The target was a TfoX N-terminal domain-containing protein from Nitrososphaerota: MPNYHSLKNKVAEIPKVTTKPMFGYQCYSISGKFFVGFSNKNDWQVIIRLPKEEQQIAIKTNGIKPFSHGAKMGWIEVNSTLVTNNSALKWVKKGHEYAKSLAKQ

The starting binder was a nanobody (VHH): QVQLQESGGGLVQPGGSLRLSCIASGRTSSLDAYGWFRQVPGKERTFVSGIPAIGDTTYYVNSVKGRFTISRDRAKNTVYLQMNSLKPEDTAVYYCAAANWEKQYDYWGQGTQVTVSS

The predicted pose of the binder on its target:
Amino acid sequence: MPNYHSLKNKVAEIPKVTTKPMFGYQCYSISGKFFVGFSNKNDWQVIIRLPKEEQQIAIKTNGIKPFSHGAKMGWIEVNSTLVTNNSALKWVKKGHEYAKSLAKQ
Amino acid sequence: QVQLQESGGGLVQPGGSLRLSCIASGRTSSLDAYGWFRQVPGKERTFVSGIPAIGDTTYYVNSVKGRFTISRDRAKNTVYLQMNSLKPEDTAVYYCAAANWEKQYDYWGQGTQVTVSS
């Protein structure tokens, strides 16, 4: 099973997560803030919103680059075929925690 | 609060060119990105090309790389899609779209038909 589908299933299992389509991605929110999106045009592209410091660390990994449409907000684009399941899930979890922290502000 | 209006579609022979335009109006200062999507009847809209509202990094689906070019005229609040070397499989309704990621809202134009046929 590709990392893309496994990640999507794990995200959908997170309590209180909601989802809606946006700009060609199926996006997931916690506490009213998007933290991850899955491309509707392919089954490998995943976008994740991170703190800027974490974004700069993540993009040093092969298969991860800034997401051009949201890079200033900390978004990264992950090619799920080029990273391990554990690595991708780690970044998704960081995005989830970041979104929760943004909602508390 | 944002309106998008496409133009420039039409009928063209394979190998031909068209330039699509999308004029954005309303509260456009909050937009993060613009894009072009296309839809064949009975199927979902699919991504074609995108450009951030700030910055110059462009994005293309693989099937159009080297043939299509997205660009902006910021003074005219207009996004373009230059489509060259058109193929029959490019036949679709093309939609202009824009996104506000912080507010989690997107906006769509009415679509313009592109037909590539001999």
């Amino acid at each position: 099973m590709p990392n893309y589908h496994s990640l999507k299933n794990k995200v959908a299992e997170i309590p209180k997560v909601t989802t809606k389509p946006m700009f060609g991605y199926q996006c997931y929110s916690i506490s009213g803030k998007f933290f991850v999106g899955f491309s509707n045009k392919n089954d490998w592209q995943v976008i994740i919103r991170l703190p800027k410091e974490e974004q700069q660390i993540a993009i040093k990994t092969n298969g991860i680059k800034p997401f051009s449409h949201g890079a200033k907000m900390g978004w990264i684009e992950v090619n799920s075929t080029l990273v391990t399941n554990n690595s991708a899930l780690k970044w998704v979890k960081k995005g989830h925690e970041y979104a929760k922290s943004l909602a508390k502000q | 609060q944002v309106q998008l209006q496409e133009s420039g579609g039409g009928l063209v022979q394979p190998g031909g060119s068209l330039r699509l335009s999308c004029i954005a109006s309303g509260r456009t200062s909050s937009l993060d990105a613009y894009g072009w999507f296309r839809q064949v009847p009975g199927k979902e809209r699919t991504f074609v090309s995108g450009i951030p509202a700030i910055g110059d990094t462009t994005y293309y689906v693989n099937s159009v790389k080297g043939r299509f070019t997205i660009s902006r005229d910021r003074a005219k609040n207009t996004v373009y899609l230059q489509m060259n070397s058109l193929k029959p499989e490019d036949t679709a309704v093309y939609y202009c779209a824009a996104a506000n990621w912080e507010k989690q809202y997107d906006y769509w134009g009415q679509g313009t038909q592109v037909t590539v046929s001999s």

The site combined strand residues of the target with loops carrying F23 and H69. The nanobody's A33, F37, A97 and A99 gathered around target F23, while its W101 lay against a largely hydrophobic patch that included M22, I47, F67 and M73. Binder E102, Q104 and D106 added polar contacts. Numbering is sequential along each chain and follows no antibody scheme. All structures and effects on binding came from computed models of the interface, and none was measured.

The first mutant was I54W, in CDR2, where the isoleucine only grazed target K72. Predicted affinity was far lower than for the starting design. The nanobody could no longer be placed reliably on the target, perhaps because the loop could not accommodate a bulky indole ring.

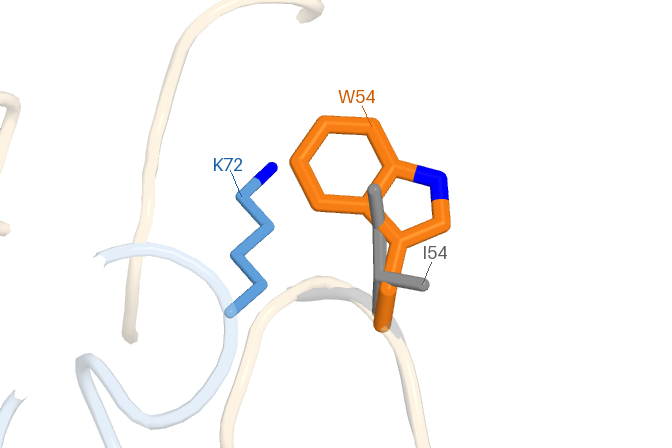
I54W near target K72, laid onto the earlier pose, with the old side chain in gray, the new one in orange and target residues in blue. Each close-up shows one of several predicted models, with close polar atoms joined by dashes; the text follows the consensus of the predictions, so the two can differ.

P52S/I54W paired that substitution with the replacement of a CDR2 proline that brushed target S68 and H69. The modelled interface deteriorated sharply. No dependable pose emerged, so any flexibility gained with serine did not rescue the tryptophan. The effect of P52S alone remained unknown.

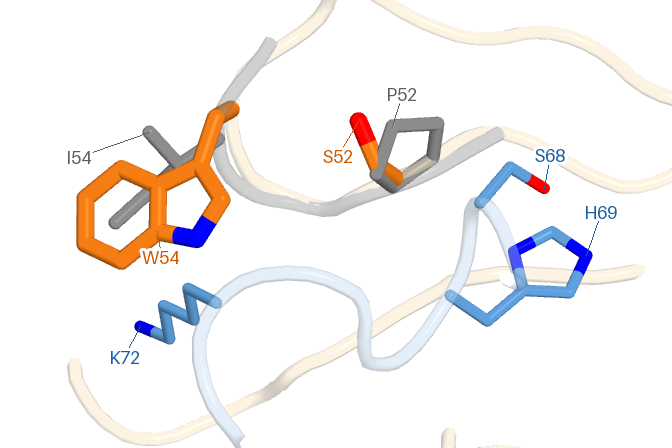
P52S/I54W laid onto the earlier pose, with target S68, H69 and K72.

A33S added a hydroxyl to a CDR1 alanine that rested against target F23 and H69. It was predicted to strengthen binding, and the mutant became the working design. Serine kept both contacts and formed a hydrogen bond to H69. Binder W101 now also touched H69, and binder Y59 bonded to the backbone of target S68. Serine probably suited the position by giving the histidine a polar partner while adding little bulk.

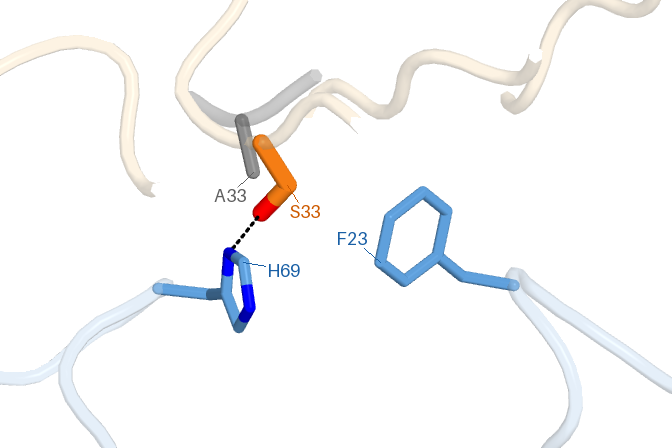
A33S beside target F23 and H69.

A98T/W101M changed two CDR3 residues. A98 had only marginal contact with target F23, whereas W101 spread across M22, F23, Y25, C27, I47, F67, H69, M73 and W75. Predicted affinity fell far below that of the working design, and the complex had no well-defined arrangement. A thin, flexible methionine would be expected to fill the patch poorly, although the two substitutions were not separated.

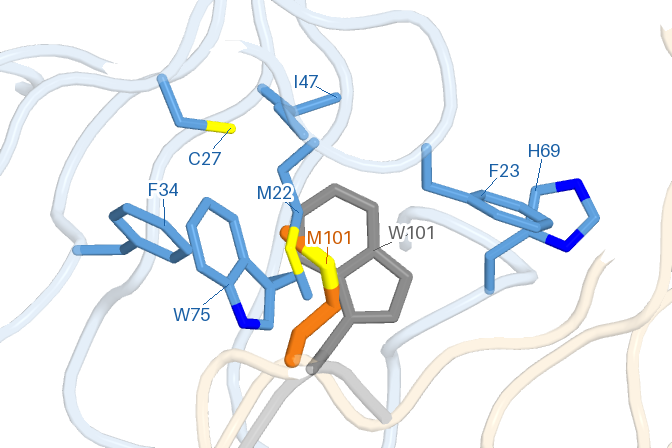
W101M among target M22, F23, C27, F34, I47, H69 and W75.

I54W was then made in the working design containing S33, where the isoleucine still skimmed target K72. It was again predicted to weaken binding greatly and gave no reliable pose. The added bond to H69 apparently could not offset the cost of tryptophan here.

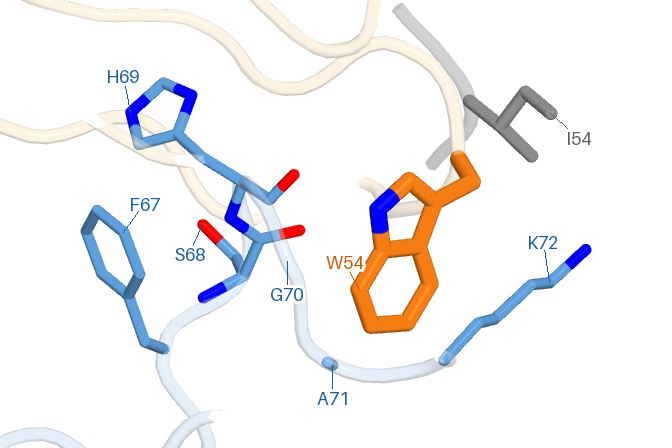
I54W laid onto the earlier pose, beside target residues F67 to K72.

D32E lengthened a CDR1 acid that lay at the fringe of target H69 and M73. The modelled interface became much worse. Glutamate formed a salt bridge with target K93, but the pose shifted: binder T57 lost its packing against S68, Y59 its bond to the S68 backbone, and W101 its contact with W75. The new charge pair may have drawn the nanobody out of a better fit.

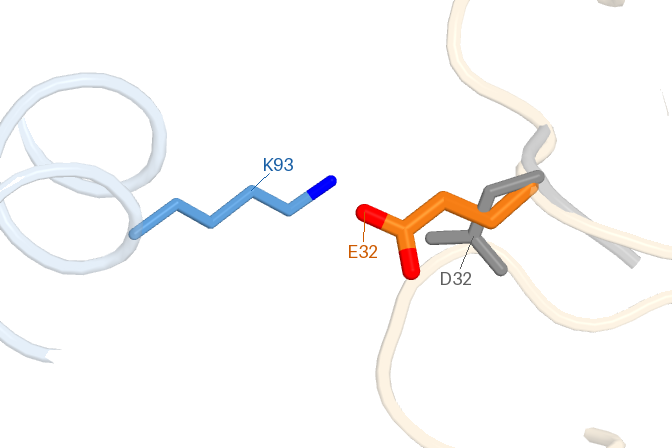
D32E and target K93, with the old binder laid onto the new pose.

In I51W, tryptophan replaced a CDR2 isoleucine in faint contact with target H69. Predicted affinity dropped steeply. With no trustworthy pose, contacts offered no explanation, though this position often faces the nanobody's interior, where a large ring could distort the loop.

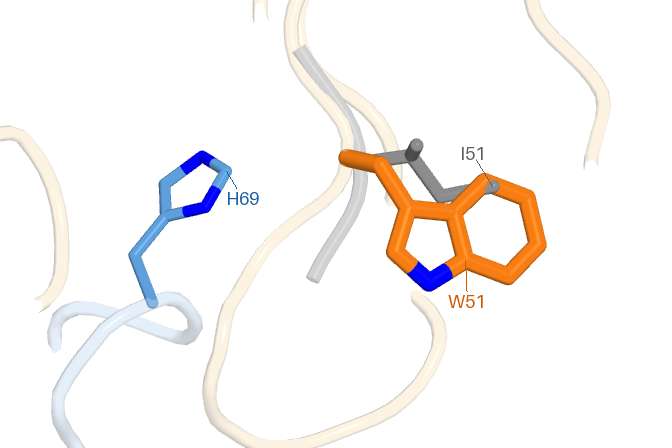
I51W laid onto the earlier pose, near target H69.

G35M gave a side chain to a CDR1 glycine that just reached target F23. The mutant was predicted to bind much more weakly, and its placement was uncertain. Glycine may have been leaving room that the target's phenyl ring needed.

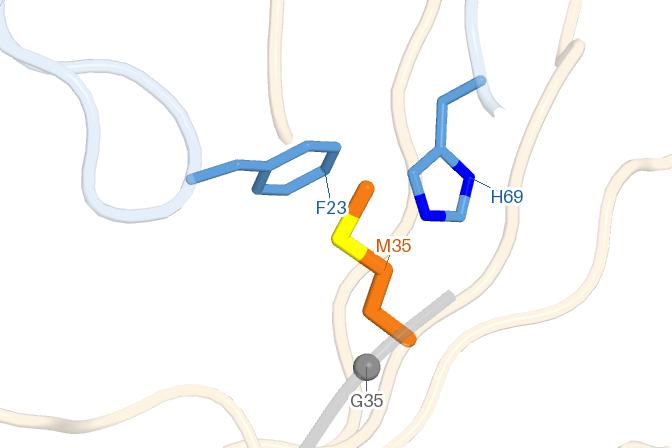
G35M with target F23 and H69.

Q104R altered a CDR3 glutamine that hydrogen-bonded to the target backbone at G32 and F34, lay against K33 and F34, and made a backbone hydrogen bond to K20. The modelled interface deteriorated severely, leaving no clear binding mode. Arginine is longer, lacks glutamine's side-chain acceptor and would bring positive charge near K33, any of which could have spoiled the fit.

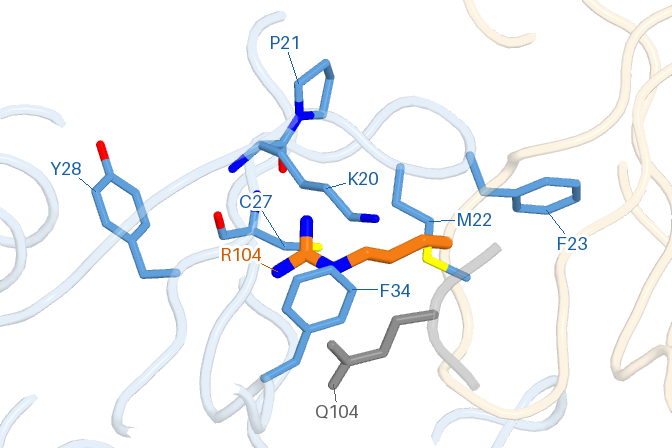
Q104R laid onto the earlier pose, with target residues including K20, M22, F23 and F34.

D106N removed the charge from a CDR3 aspartate that touched target M22 and hydrogen-bonded to the backbone of F23. Predicted affinity was far lower, and no convincing pose was found. Since the two side chains are similar in size, the carboxylate itself probably mattered, perhaps as the stronger hydrogen-bond acceptor.

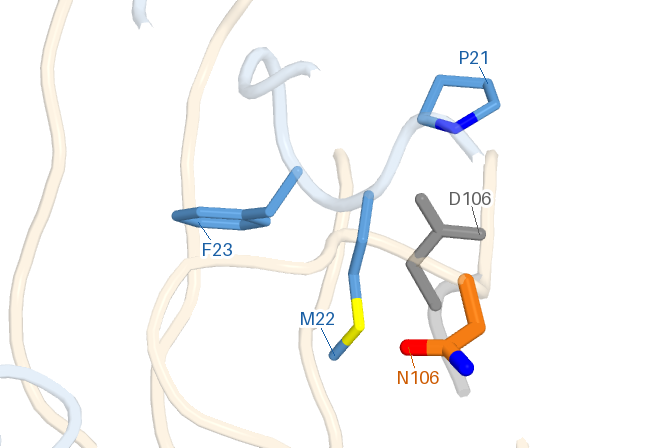
D106N laid onto the earlier pose, beside target P21, M22 and F23.

D56S/Y105E replaced a CDR2 aspartate with no consistent target contact and a CDR3 tyrosine that grazed target M22. The modelled interface improved, and both substitutions joined A33S in the working design. S56 still made no lasting contact and E105 only grazed M22, so the contacts did not explain the gain. A change in charge distribution or loop shape was possible, but neither substitution could be credited alone.

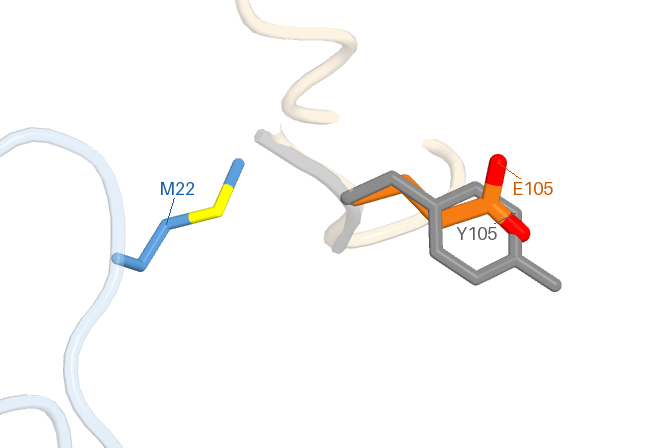
Y105E next to target M22.

A99G removed a CDR3 methyl group from a residue resting against target F23. This was predicted to weaken binding substantially. Glycine only brushed M22 and F23, and binder F37, Y59 and W101 lost interactions with target G24, E77 and H69, respectively. W101 gained contact with F34 and E102 a salt bridge to K33, but these did not compensate. The methyl probably completed the packing around F23 or steadied the loop.

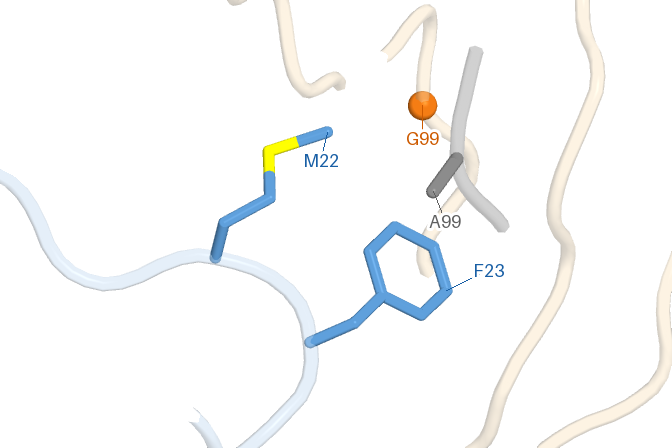
A99G with target M22 and F23.

T57S trimmed a CDR2 threonine that leaned on target S68. Predicted affinity was essentially unchanged, and the working design kept threonine. Serine made only light contact with S68, suggesting that this packing contributed little.

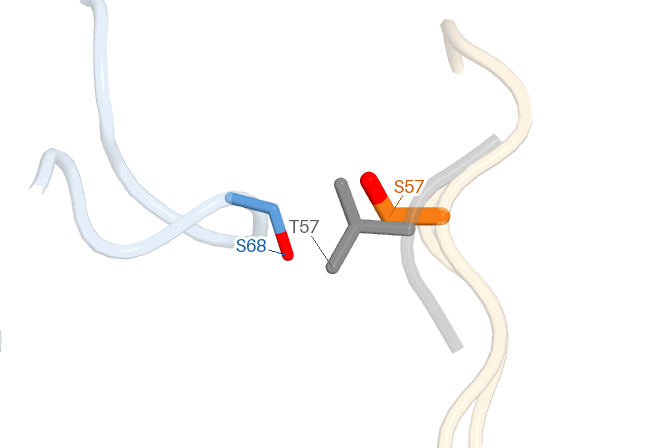
T57S beside target S68.

G50L/A99Y enlarged both a CDR2 glycine at the edge of target H69 and the CDR3 alanine against F23. The modelled interface deteriorated markedly. L50 packed against F23 and H69, and Y99 against M22 and F23, but binder W101 lost contact with F23 and Y59 lost its hydrogen bonds to S68. The added bulk seemed to displace existing interactions, though either substitution could have been responsible.

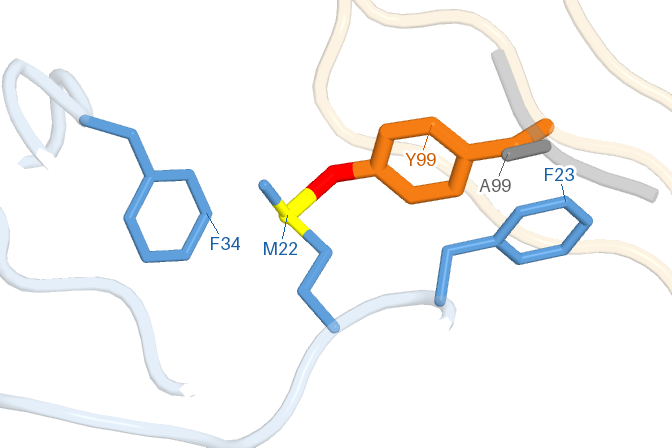
A99Y with target M22, F23 and F34.

Y59N replaced a CDR2 tyrosine that lay against target F67, H69 and E77 and hydrogen-bonded to S68 and E77. Predicted affinity was higher, and the substitution was carried into the working design. Asparagine merely skimmed K41 and H69, so direct contacts did not account for the result. The tyrosine may have imposed a steric or desolvation cost that outweighed its bonds.

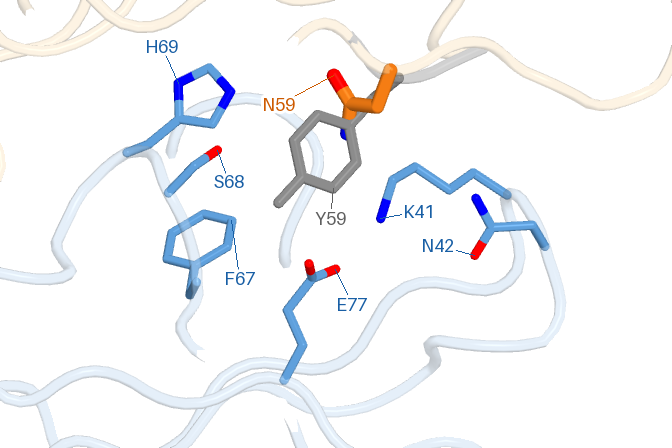
Y59N among target K41, N42, F67, S68, H69 and E77.

S33D/G35F changed the CDR1 serine that touched target F23 and bonded to H69, together with the glycine bordering F23. The pair was predicted to weaken binding greatly. D33 kept the bond to H69 but left F23, which F35 now contacted. Binder I54 gained packing against K72, and D106 gained a salt bridge to K20 and contact with F23. However, binder F37, P52 and W101 lost their packing against G24, S68 and I47, respectively. Crowding by the new ring was plausible, but could not be separated from the effect of the new charge.

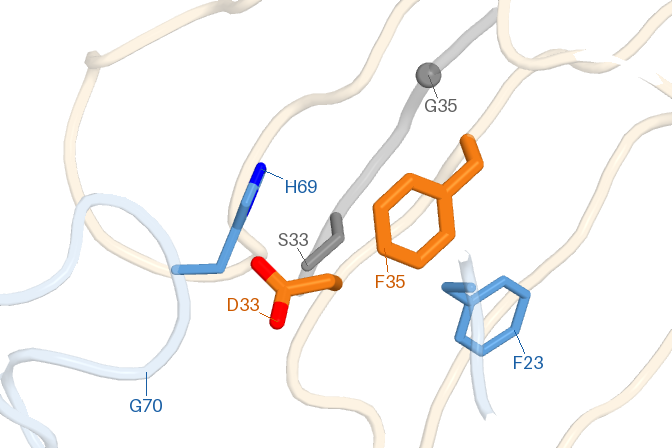
S33D/G35F with target F23, H69 and G70.

G35I changed only the glycine bordering target F23. Predicted affinity was much lower. Isoleucine packed against F23, W101 reached F34 and E102 paired with K33, but binder S33 lost its hydrogen bond to H69, and W101 lost Y25 and H69. Together with the methionine and phenylalanine mutants, this suggested that bulk at position 35 pushed neighbouring contacts out of place.

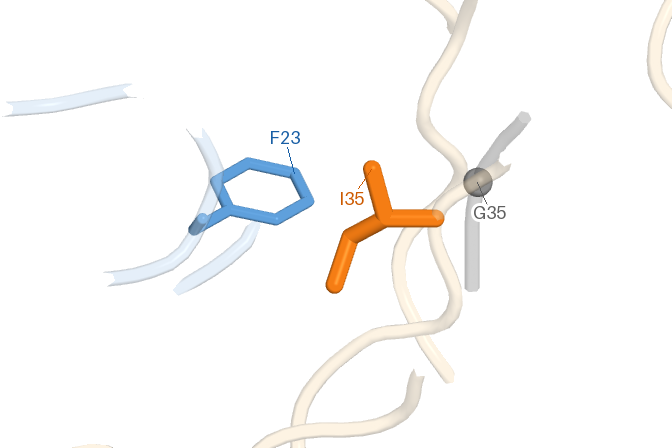
G35I beside target F23.

Q104S shortened the CDR3 glutamine that engaged target K20, G32, K33 and F34. The modelled interface deteriorated considerably. Serine retained the backbone bond to K20 and contact with F34, but lost the hydrogen bonds to G32 and F34 and the packing against K33. As arginine had also fared poorly, the position probably needed both the reach and the amide of glutamine.

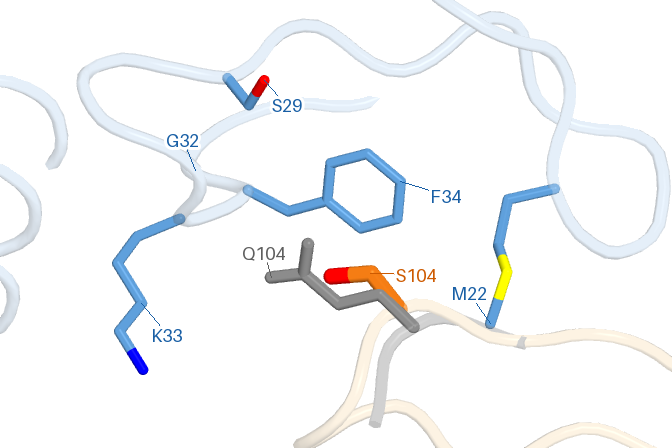
Q104S with target M22, S29, G32, K33 and F34.

The best design overall carried A33S/D56S/Y59N/Y105E, with a confidently modelled interface and a predicted affinity far higher than at the start. Its sequence was: QVQLQESGGGLVQPGGSLRLSCIASGRTSSLDSYGWFRQVPGKERTFVSGIPAIGSTTNYVNSVKGRFTISRDRAKNTVYLQMNSLKPEDTAVYYCAAANWEKQEDYWGQGTQVTVSS

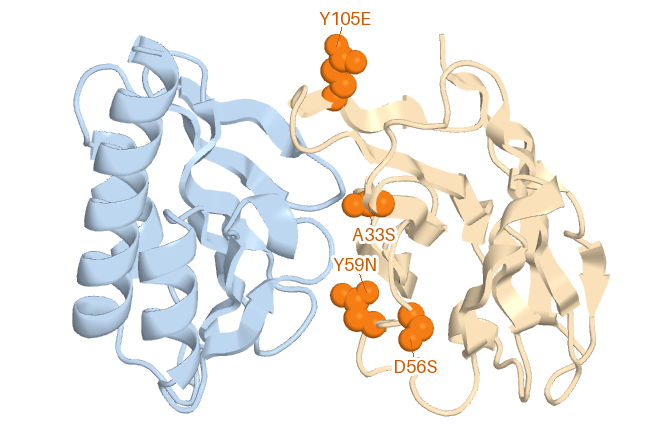
The whole final complex, with the target in pale blue, the binder in pale orange and the side chains that differ from the start as orange spheres.

The predictions favored a close fit around target F23 and H69, built from the binder's framework F37 and a set of small residues: serine at 33 to bond with the histidine, glycine at 35 to leave room, and alanine at 99 to meet the phenyl ring. In CDR3 they favored glutamine at 104 and aspartate at 106, both bonding to the target backbone. W101 made the broadest hydrophobic contact and appeared to be the anchor, although it was replaced only in a double mutant. Binder F37, F47 and A97 were never varied, nor was E102, which formed a salt bridge with target R49.

The edges of the modelled interface allowed more freedom. Asparagine was preferred to tyrosine at binder position 59, S56 and E105 were favored as a pair, and position 57 accepted serine or threonine. The predictions argued against tryptophan at 51 or 54, a longer acid at 32, loss of the methyl at 99 or the charge at 106, and added bulk around target F23, where new contacts repeatedly came at the expense of existing ones.